Target, a head decoration protein from Treponema: MILGNLGKVKVSETAVVVGENFFTETMPLKDGMKNLFAGTILKMGAGEKLEHLEGTGSEDPIAVLNENIEGESKDTSAVVIVFGRVKREALTFKDGTAVTNAQVEALRKNGIYATKGEK

Starting binder, a nanobody numbered sequentially along its chain: QVQLVESGGGLVQAGGSLRLSCAASGFTDGIVGYWWYRQAPGKEREWVAAIKTTNGRTWYADSVKGRFTISRDNAKNTVYLQMNSLKPEDTAVYYCNVDVYLDDDYFEDYWGQGTQVTVSA

Predicted complex (target, then binder):
């Protein structure tokens, strides 16, 4: 259990984050998205709203969803991880698809480090 | 051999200033962030400030925002915590912590020994 970090959600450490050294922000989501689970990787979209990666081309994930959003997003903001270590096995993109190595590398360039273990 | 060495702690009156340093030696490339934590007697360790190495973005705990500034000297692998307008509640042992990215998507973190800051009323 981690206390005192700005933007930290103190509900559960089992979702996505690893360790104490992480930061979250609350950021708006694009309307009309479904299947938004903790661990969903997100890119900046139009209107400065976060949206799914489609898994095509070179996309730039900048955030990882740190909560589940029930149903379809509408006028919604969510807590996202913007810096820190995350569990690789928890990461998905559109429709719950497991992230690729290229997506993990792109996250790393933005300061989000997916790990396979606790080492 | 990797080491983190904090310095700059001491006794100061309320309203005063101190500058803490954390010198990181023996590290290769791979430090992804520098963190300051503090622990007062009988309390849990709490986070104070952080700086991200990729773009220099900083974060602060609400209790120190506007009074403390974290900064980094890349050439010396040293991070600083400038503490202004100190209050008795800032009394604690201050710890430097670094996260290091390793091969195969593994991280390790390292802690310094801590430096005591005591703020008298």
């Amino acid at each position: 259990m981690i206390l005192g970090n700005l933007g930290k959600v103190k509900v559960s450490e089992t979702a996505v984050v690893v360790g104490e050294n992480f930061f979250t922000e609350t950021m708006p989501l694009k309307d009309g998205m479904k299947n938004l689970f903790a661990g969903t990787i997100l890119k900046m979209g139009a209107g400065e709203k976060l949206e799914h990666l489609e898994g095509t081309g070179s996309e730039d994930p900048i955030a990882v969803l740190n909560e589940n959003i029930e149903g379809e997003s509408k006028d919604t903001s969510a807590v996202v991880i913007v810096f820190g270590r995350v569990k690789r096995e928890a990461l998905t993109f559109k429709d719950g698809t497991a992230v690729t190595n290229a997506q993990v590398e792109a996250l790393r360039k933005n300061g989000i480090y997916a790990t396979k273990g606790e080492k | 051999q990797v080491q983190l060495v904090e310095s700059g702690g001491g006794l100061v009156q309320a309203g005063g200033s101190l500058r803490l340093s954390c010198a990181a030696s023996g590290f290769t490339d791979g430090i992804v962030g520098y963190w300051w934590y503090r622990q007062a007697p009988g309390k849990e360790r709490e986070w104070v400030a952080a700086i991200k190495t990729t773009n220099g973005r900083t974060w602060y705990a609400d209790s120190v925002k506007g009074r403390f500034t974290i900064s980094r000297d890349n050439a010396k692998n040293t991070v600083y915590l400038q503490m202004n307008s100190l209050k008795p509640e800032d009394t604690a042992v201050y710890y430097c912590n670094v996260d290091v990215y390793l091969d195969d998507d593994y991280f390790e973190d390292y802690w310094g020994q801590g430096t005591q800051v005591t703020v008298s009323a």

The site spans strand residues Phe23, Glu25, Phe83, Arg85, Tyr113 and Thr115 of the target, helical residues Arg108 to Asn110, and loop residues including Asn21 and Lys116. All structures and outcomes here come from computational prediction, not measurement. The starting design is the initial lead.

## Step 1: Phe107

Given leucine in place of the binder's Phe107, in CDR3, predicted binding is about the same. Leucine still rests against the target's Arg85, Tyr113 and Thr115, and a backbone hydrogen bond to Arg85 replaces one to Lys119. An aromatic ring appears unnecessary here. The lead keeps phenylalanine.

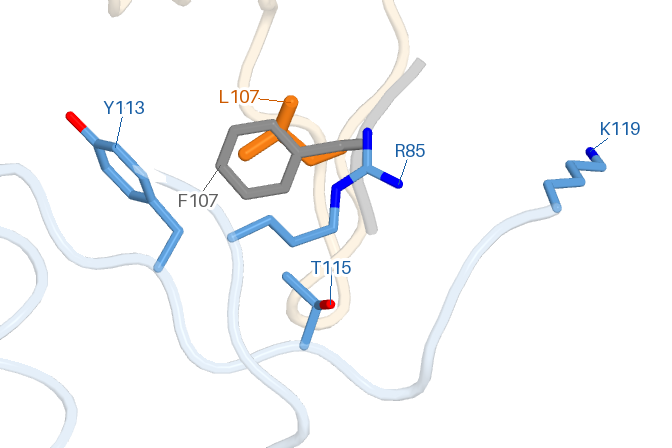
Leucine in place of Phe107, with the old side chain gray, the new one orange, and target residues Arg85, Tyr113, Thr115 and Lys119 blue. Each close-up shows one of several predicted models, with close polar atoms joined by dashes; some don't hold up in repeat predictions, and the text doesn't count them.

## Step 2: Phe107

With isoleucine in place of Phe107, the binder is expected to bind much like the current lead. Contact with the target's Arg85 and Tyr113 persists, while Thr115 and Lys119 are lost. A new salt bridge from binder Asp109 to Arg85 may compensate. The replacement is not kept.

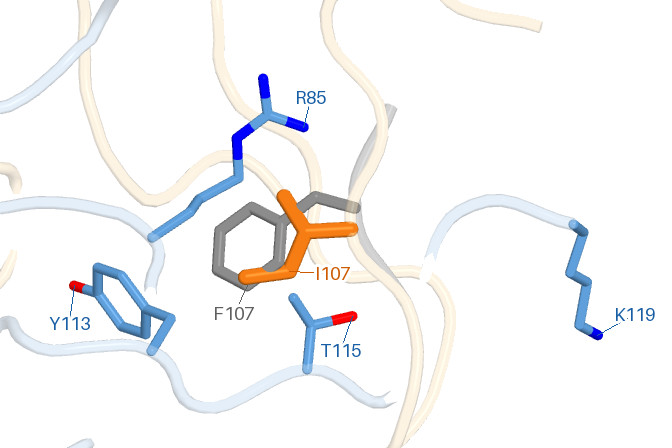
Isoleucine in place of Phe107, with target Arg85, Tyr113, Thr115 and Lys119.

## Step 3: Lys52 and Asp104

For arginine in place of Lys52 (CDR2) together with serine in place of Asp104 (CDR3), predicted binding improves. Like lysine, arginine lies against the target's Phe83 and hydrogen-bonds to the Asn110 backbone. Neither residue at 104 holds a steady contact. These contacts do not explain the gain, and neither replacement can be credited alone. Both enter the lead.

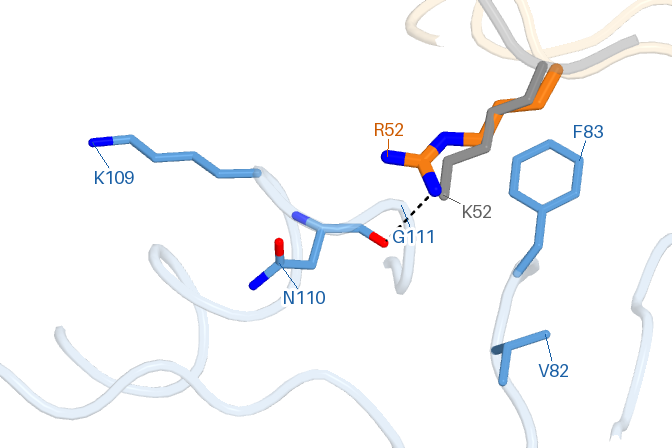
Arginine in place of Lys52, with target Phe83, Lys109 and Asn110.

## Step 4: Asp105

Against the current lead, glutamate in place of Asp105 ties on predicted affinity. The longer acid preserves this CDR3 position's salt bridges to target Arg88 and Lys116, along with backbone hydrogen bonds involving Thr115 and Lys116. Aspartate stays.

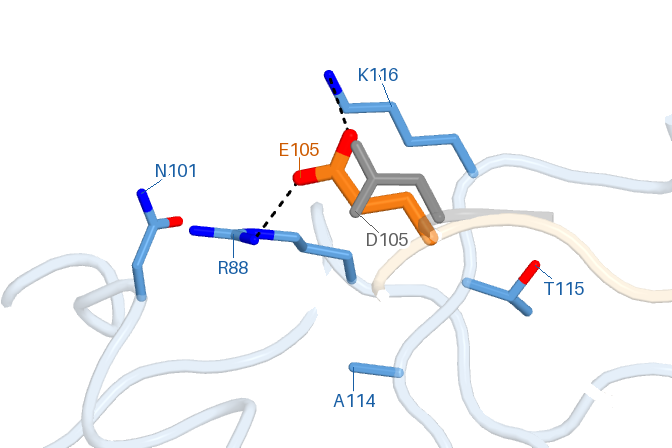
Glutamate in place of Asp105, with target Arg88, Thr115 and Lys116.

## Step 5: Phe107

The variant with proline in place of Phe107 is predicted to bind less tightly. Of phenylalanine's broad contact with the target, which includes backbone hydrogen bonds to Gly117 and Lys119, only Arg85 remains. The pose shifts, and binder Asp105 loses its salt bridge to Arg88. Proline, compact and lacking a backbone NH, probably cannot support the loop as larger hydrophobic residues do. It is dropped.

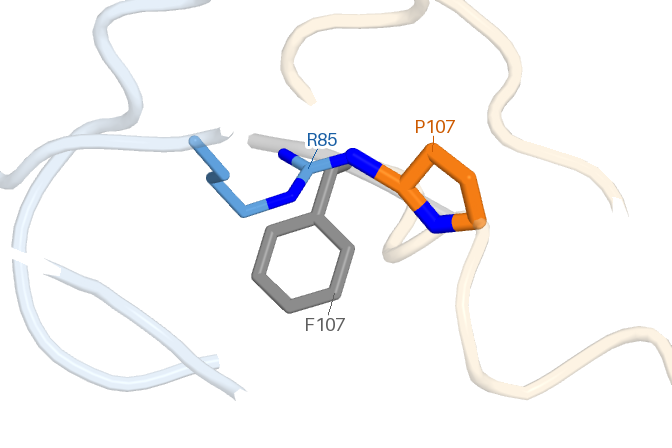
Proline in place of Phe107, with target Arg85 and the old binder laid onto the new pose.

## Step 6: Arg52

Given proline in place of Arg52, the model expects diminished binding. Contact with target Phe83 survives, but the hydrogen bond to the Asn110 backbone does not. A short, rigid residue may fill this space poorly. Arginine remains.

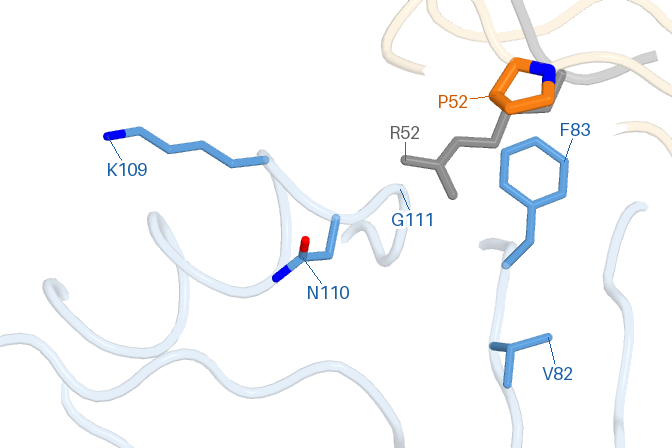
Proline in place of Arg52, with target Phe83, Lys109 and Asn110.

## Step 7: Tyr106

Glycine in place of Tyr106, in CDR3, yields a stronger predicted binder. Tyrosine lies along the target's Lys116, Gly117 and Lys119, whereas glycine makes no lasting contact. The pose shifts, bringing binder Phe107 against Tyr113 but breaking the salt bridges from binder Asp99 to Arg85 and Asp105 to Arg88. The lost contacts make the gain hard to explain, although glycine's flexibility may let the loop settle more favorably. This variant becomes the lead.

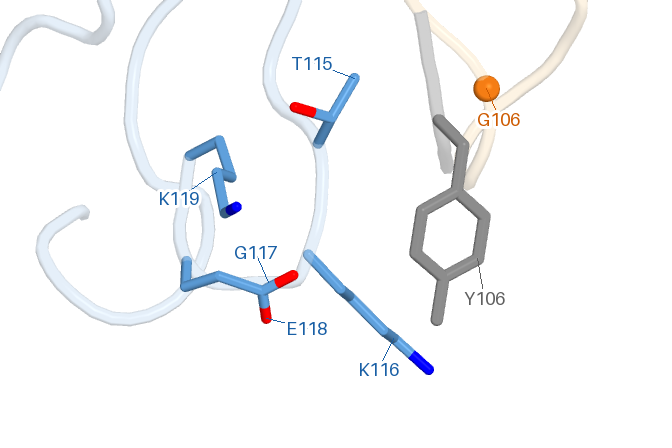
Glycine in place of Tyr106, with target Lys116, Gly117 and Lys119.

## Step 8: Ser104

With alanine in place of Ser104, modelled binding is essentially unaffected. Both residues only graze the target's Ala114, Thr115 and Lys116, so the hydroxyl seems to contribute little. Serine stays.

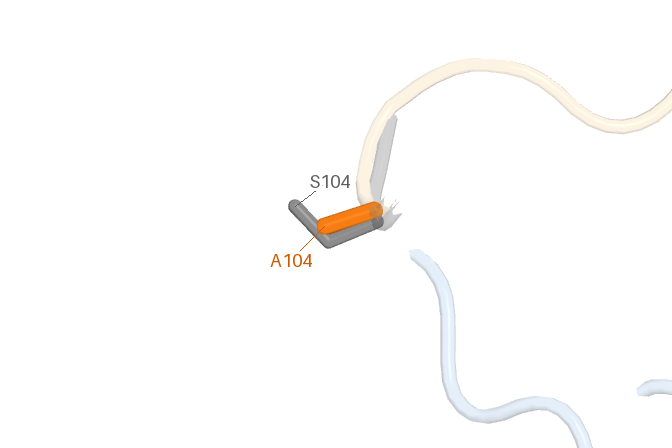
Alanine in place of Ser104, with no target residue close enough to be drawn.

## Step 9: Arg52

Against the current lead, alanine in place of Arg52 loses on predicted affinity. Arginine here reaches the backbone of target Lys109 and Asn110 with hydrogen bonds, while alanine touches only Phe83. A methyl group probably offers too little reach or surface, and the replacement is discarded.

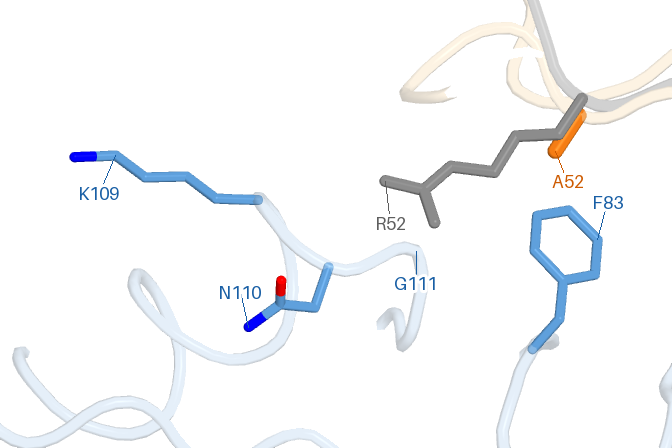
Alanine in place of Arg52, with target Phe83, Lys109 and Asn110.

## Step 10: Asp99

The variant with asparagine in place of Asp99, in CDR3, is expected to bind about as tightly as the current lead. The similarly sized amide keeps the hydrogen bond and close contact with target Asn21, suggesting that the charge is dispensable. The lead is unchanged.

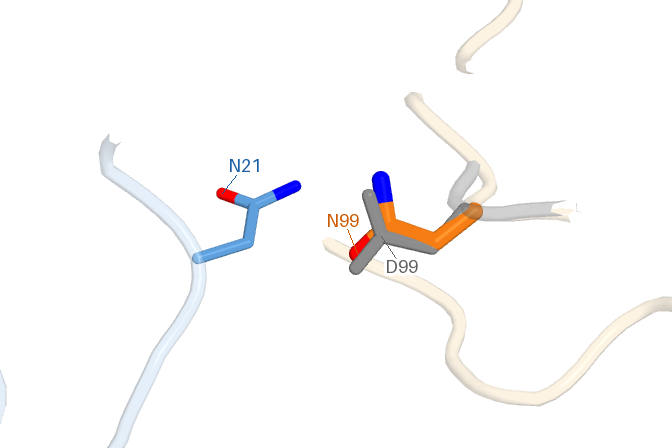
Asparagine in place of Asp99, with target Asn21.

## Step 11: Arg52

Given asparagine in place of Arg52, predicted binding falls sharply. The hydrogen bonds to the target's Lys109 and Asn110 backbone disappear, although binder Thr54 gains contact with Lys109 and a hydrogen bond to Tyr113. A short polar group may suit the neighboring target Phe83 ring poorly, but the contacts do not account for the size of the drop. Arginine is retained.

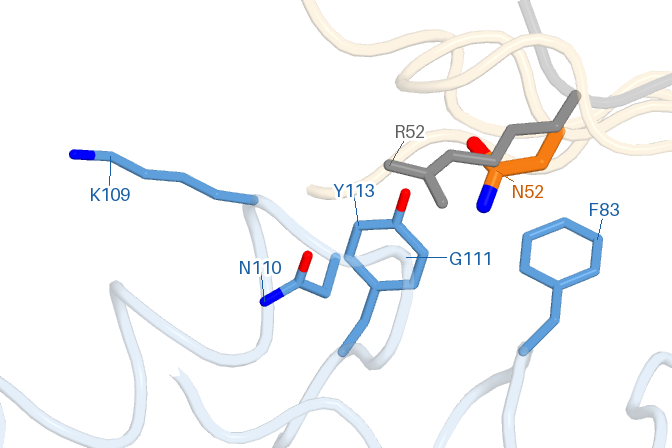
Asparagine in place of Arg52, with target Phe83, Lys109, Asn110 and Tyr113.

## Step 12: Trp35

With phenylalanine in place of Trp35, in CDR1, the binder is predicted to be stronger. The smaller ring keeps contact with the target's Asn21, Phe23 and Phe83 and gives up Phe22. It gains no new partner, so a more comfortable fit against this aromatic patch is only an inference. The replacement joins the lead.

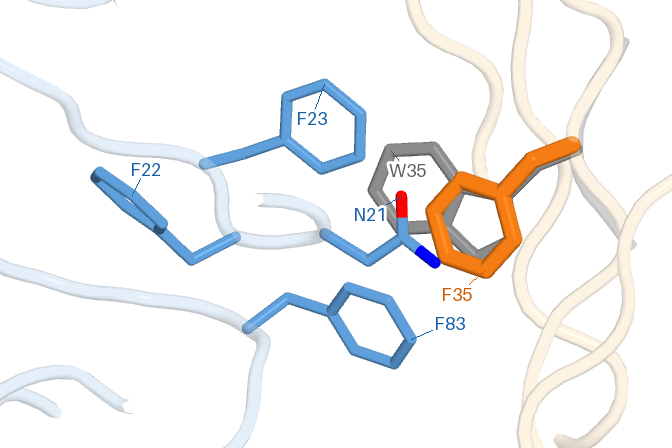
Phenylalanine in place of Trp35, with target Asn21, Phe22, Phe23 and Phe83.

## Step 13: Arg52 and Ser104

For isoleucine in place of Arg52 together with threonine in place of Ser104, predicted binding is roughly unchanged. Isoleucine meets target Phe83 without the hydrogen bonds to Lys109 and Asn110, and binder Trp59 loses touch with Phe83. Threonine keeps the backbone hydrogen bond that serine now makes with target Lys116. Arginine's hydrogen bonds thus appear not to be essential. Hydrophobic bulk may substitute for them, though the two replacements cannot be separated. Neither is kept.

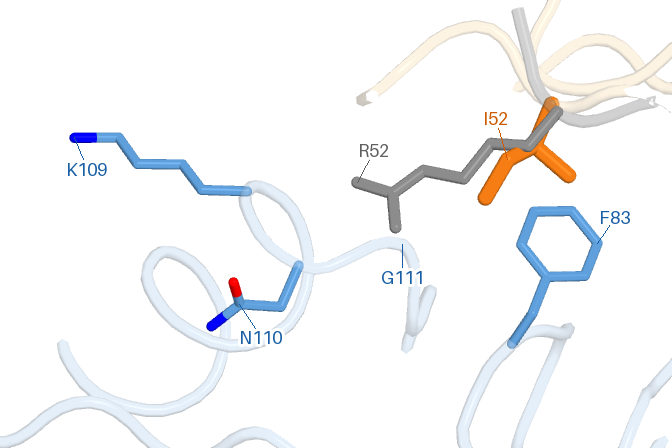
Isoleucine in place of Arg52, with target Phe83, Lys109 and Asn110.

## Step 14: Asp99

Against the current lead, which now carries Phe35, asparagine in place of Asp99 again ties on predicted affinity. The hydrogen bond to target Asn21 is preserved, and aspartate stays.

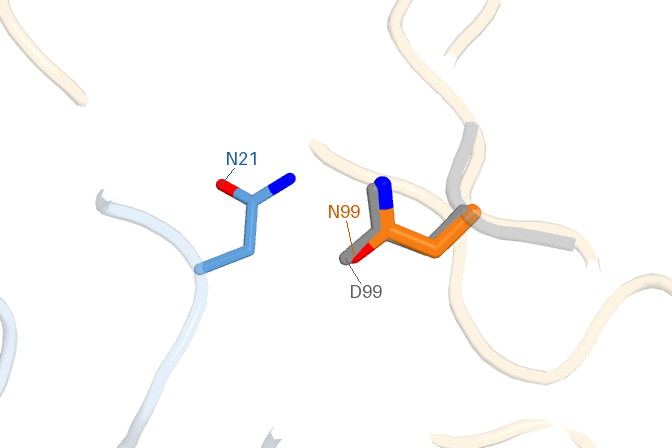
Asparagine in place of Asp99, with target Asn21.

## Step 15: Val32

The variant with tryptophan in place of Val32, in CDR1, is predicted to bind far less tightly. Valine touches only target Tyr113, while tryptophan also reaches Phe83, Gly84, Arg85 and Gly111. The pose shifts, and binder Arg52 trades its hydrogen bond to the Lys109 backbone for one to Val82. Binder Ser104 loses its bond to Lys116. The large ring probably wedges the binder out of position despite the added contact. Valine remains.

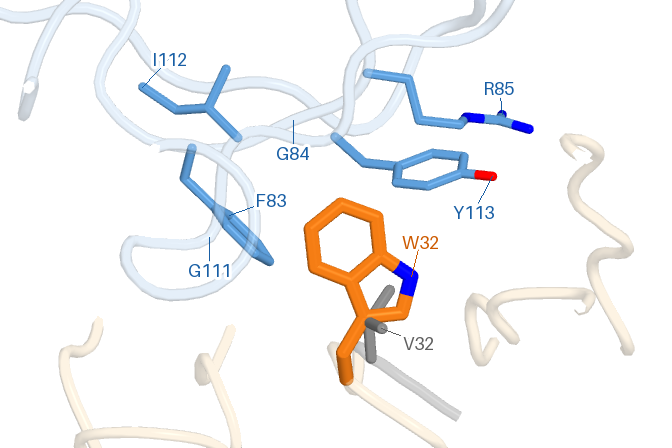
Tryptophan in place of Val32, with target Phe83, Arg85, Gly111 and Tyr113.

## Step 16: Asp99

Given histidine in place of Asp99, the model expects much weaker binding. No reliable binding arrangement emerges, so the new contacts are unknown. The ring may be too bulky for the spot beside target Asn21 that aspartate and asparagine both fit. It is not adopted.

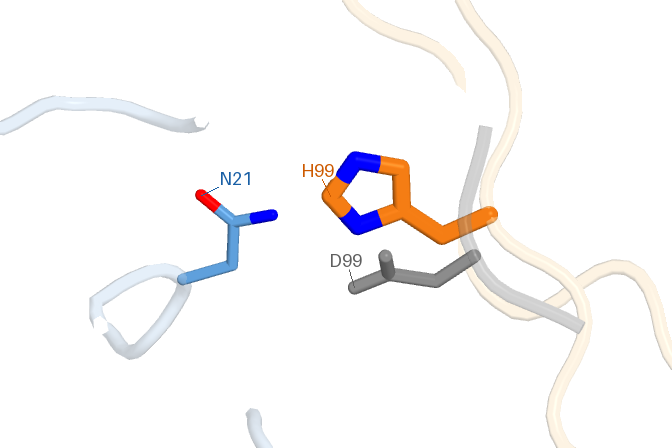
Histidine in place of Asp99, with target Asn21.

## The resulting design

The best design is the lead from step 12, carrying Phe35, Arg52, Ser104 and Gly106. It is predicted to bind far better than the starting nanobody, with a confidently modelled interface.

Final sequence: QVQLVESGGGLVQAGGSLRLSCAASGFTDGIVGYFWYRQAPGKEREWVAAIRTTNGRTWYADSVKGRFTISRDNAKNTVYLQMNSLKPEDTAVYYCNVDVYLDSDGFEDYWGQGTQVTVSA

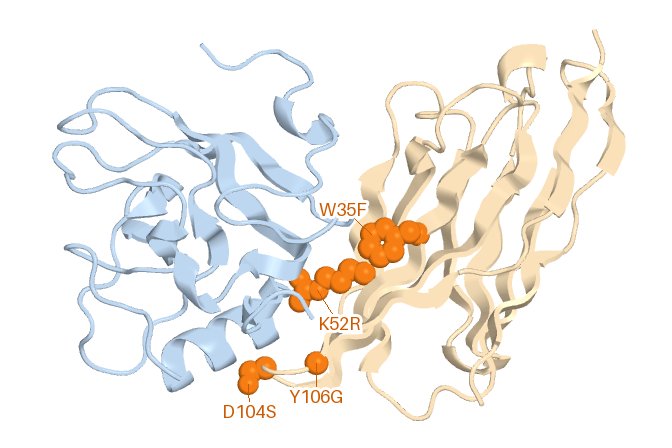
The final complex, with the target pale blue, the binder pale orange, and side chains that differ from the start as orange spheres.

## What the predictions favor

The target's Phe23 and Phe83 form an aromatic patch covered by binder Phe35, Trp47, Ala50 and Trp59, with phenylalanine preferred to tryptophan at 35. Target Asn21 takes hydrogen bonds from binder Tyr37, Asn97 and a compact polar residue at 99, either aspartate or asparagine. Binder Arg57 pairs with target Glu25, and binder Tyr101 lies against Arg108, Tyr113 and Thr115. Of these binder positions, only 35 and 99 are varied here.

At binder position 52, the predictions favor arginine, which spans target Phe83 and the backbone of Lys109 and Asn110, while isoleucine is tolerated alongside Thr104. Position 107 suits a sizeable hydrophobic residue against target Arg85 and Tyr113. Glycine is preferred to tyrosine at 106, valine suits 32, and 104 accepts small side chains. The replacements to avoid are proline at 107, proline, alanine or asparagine at 52, tryptophan at 32 and histidine at 99.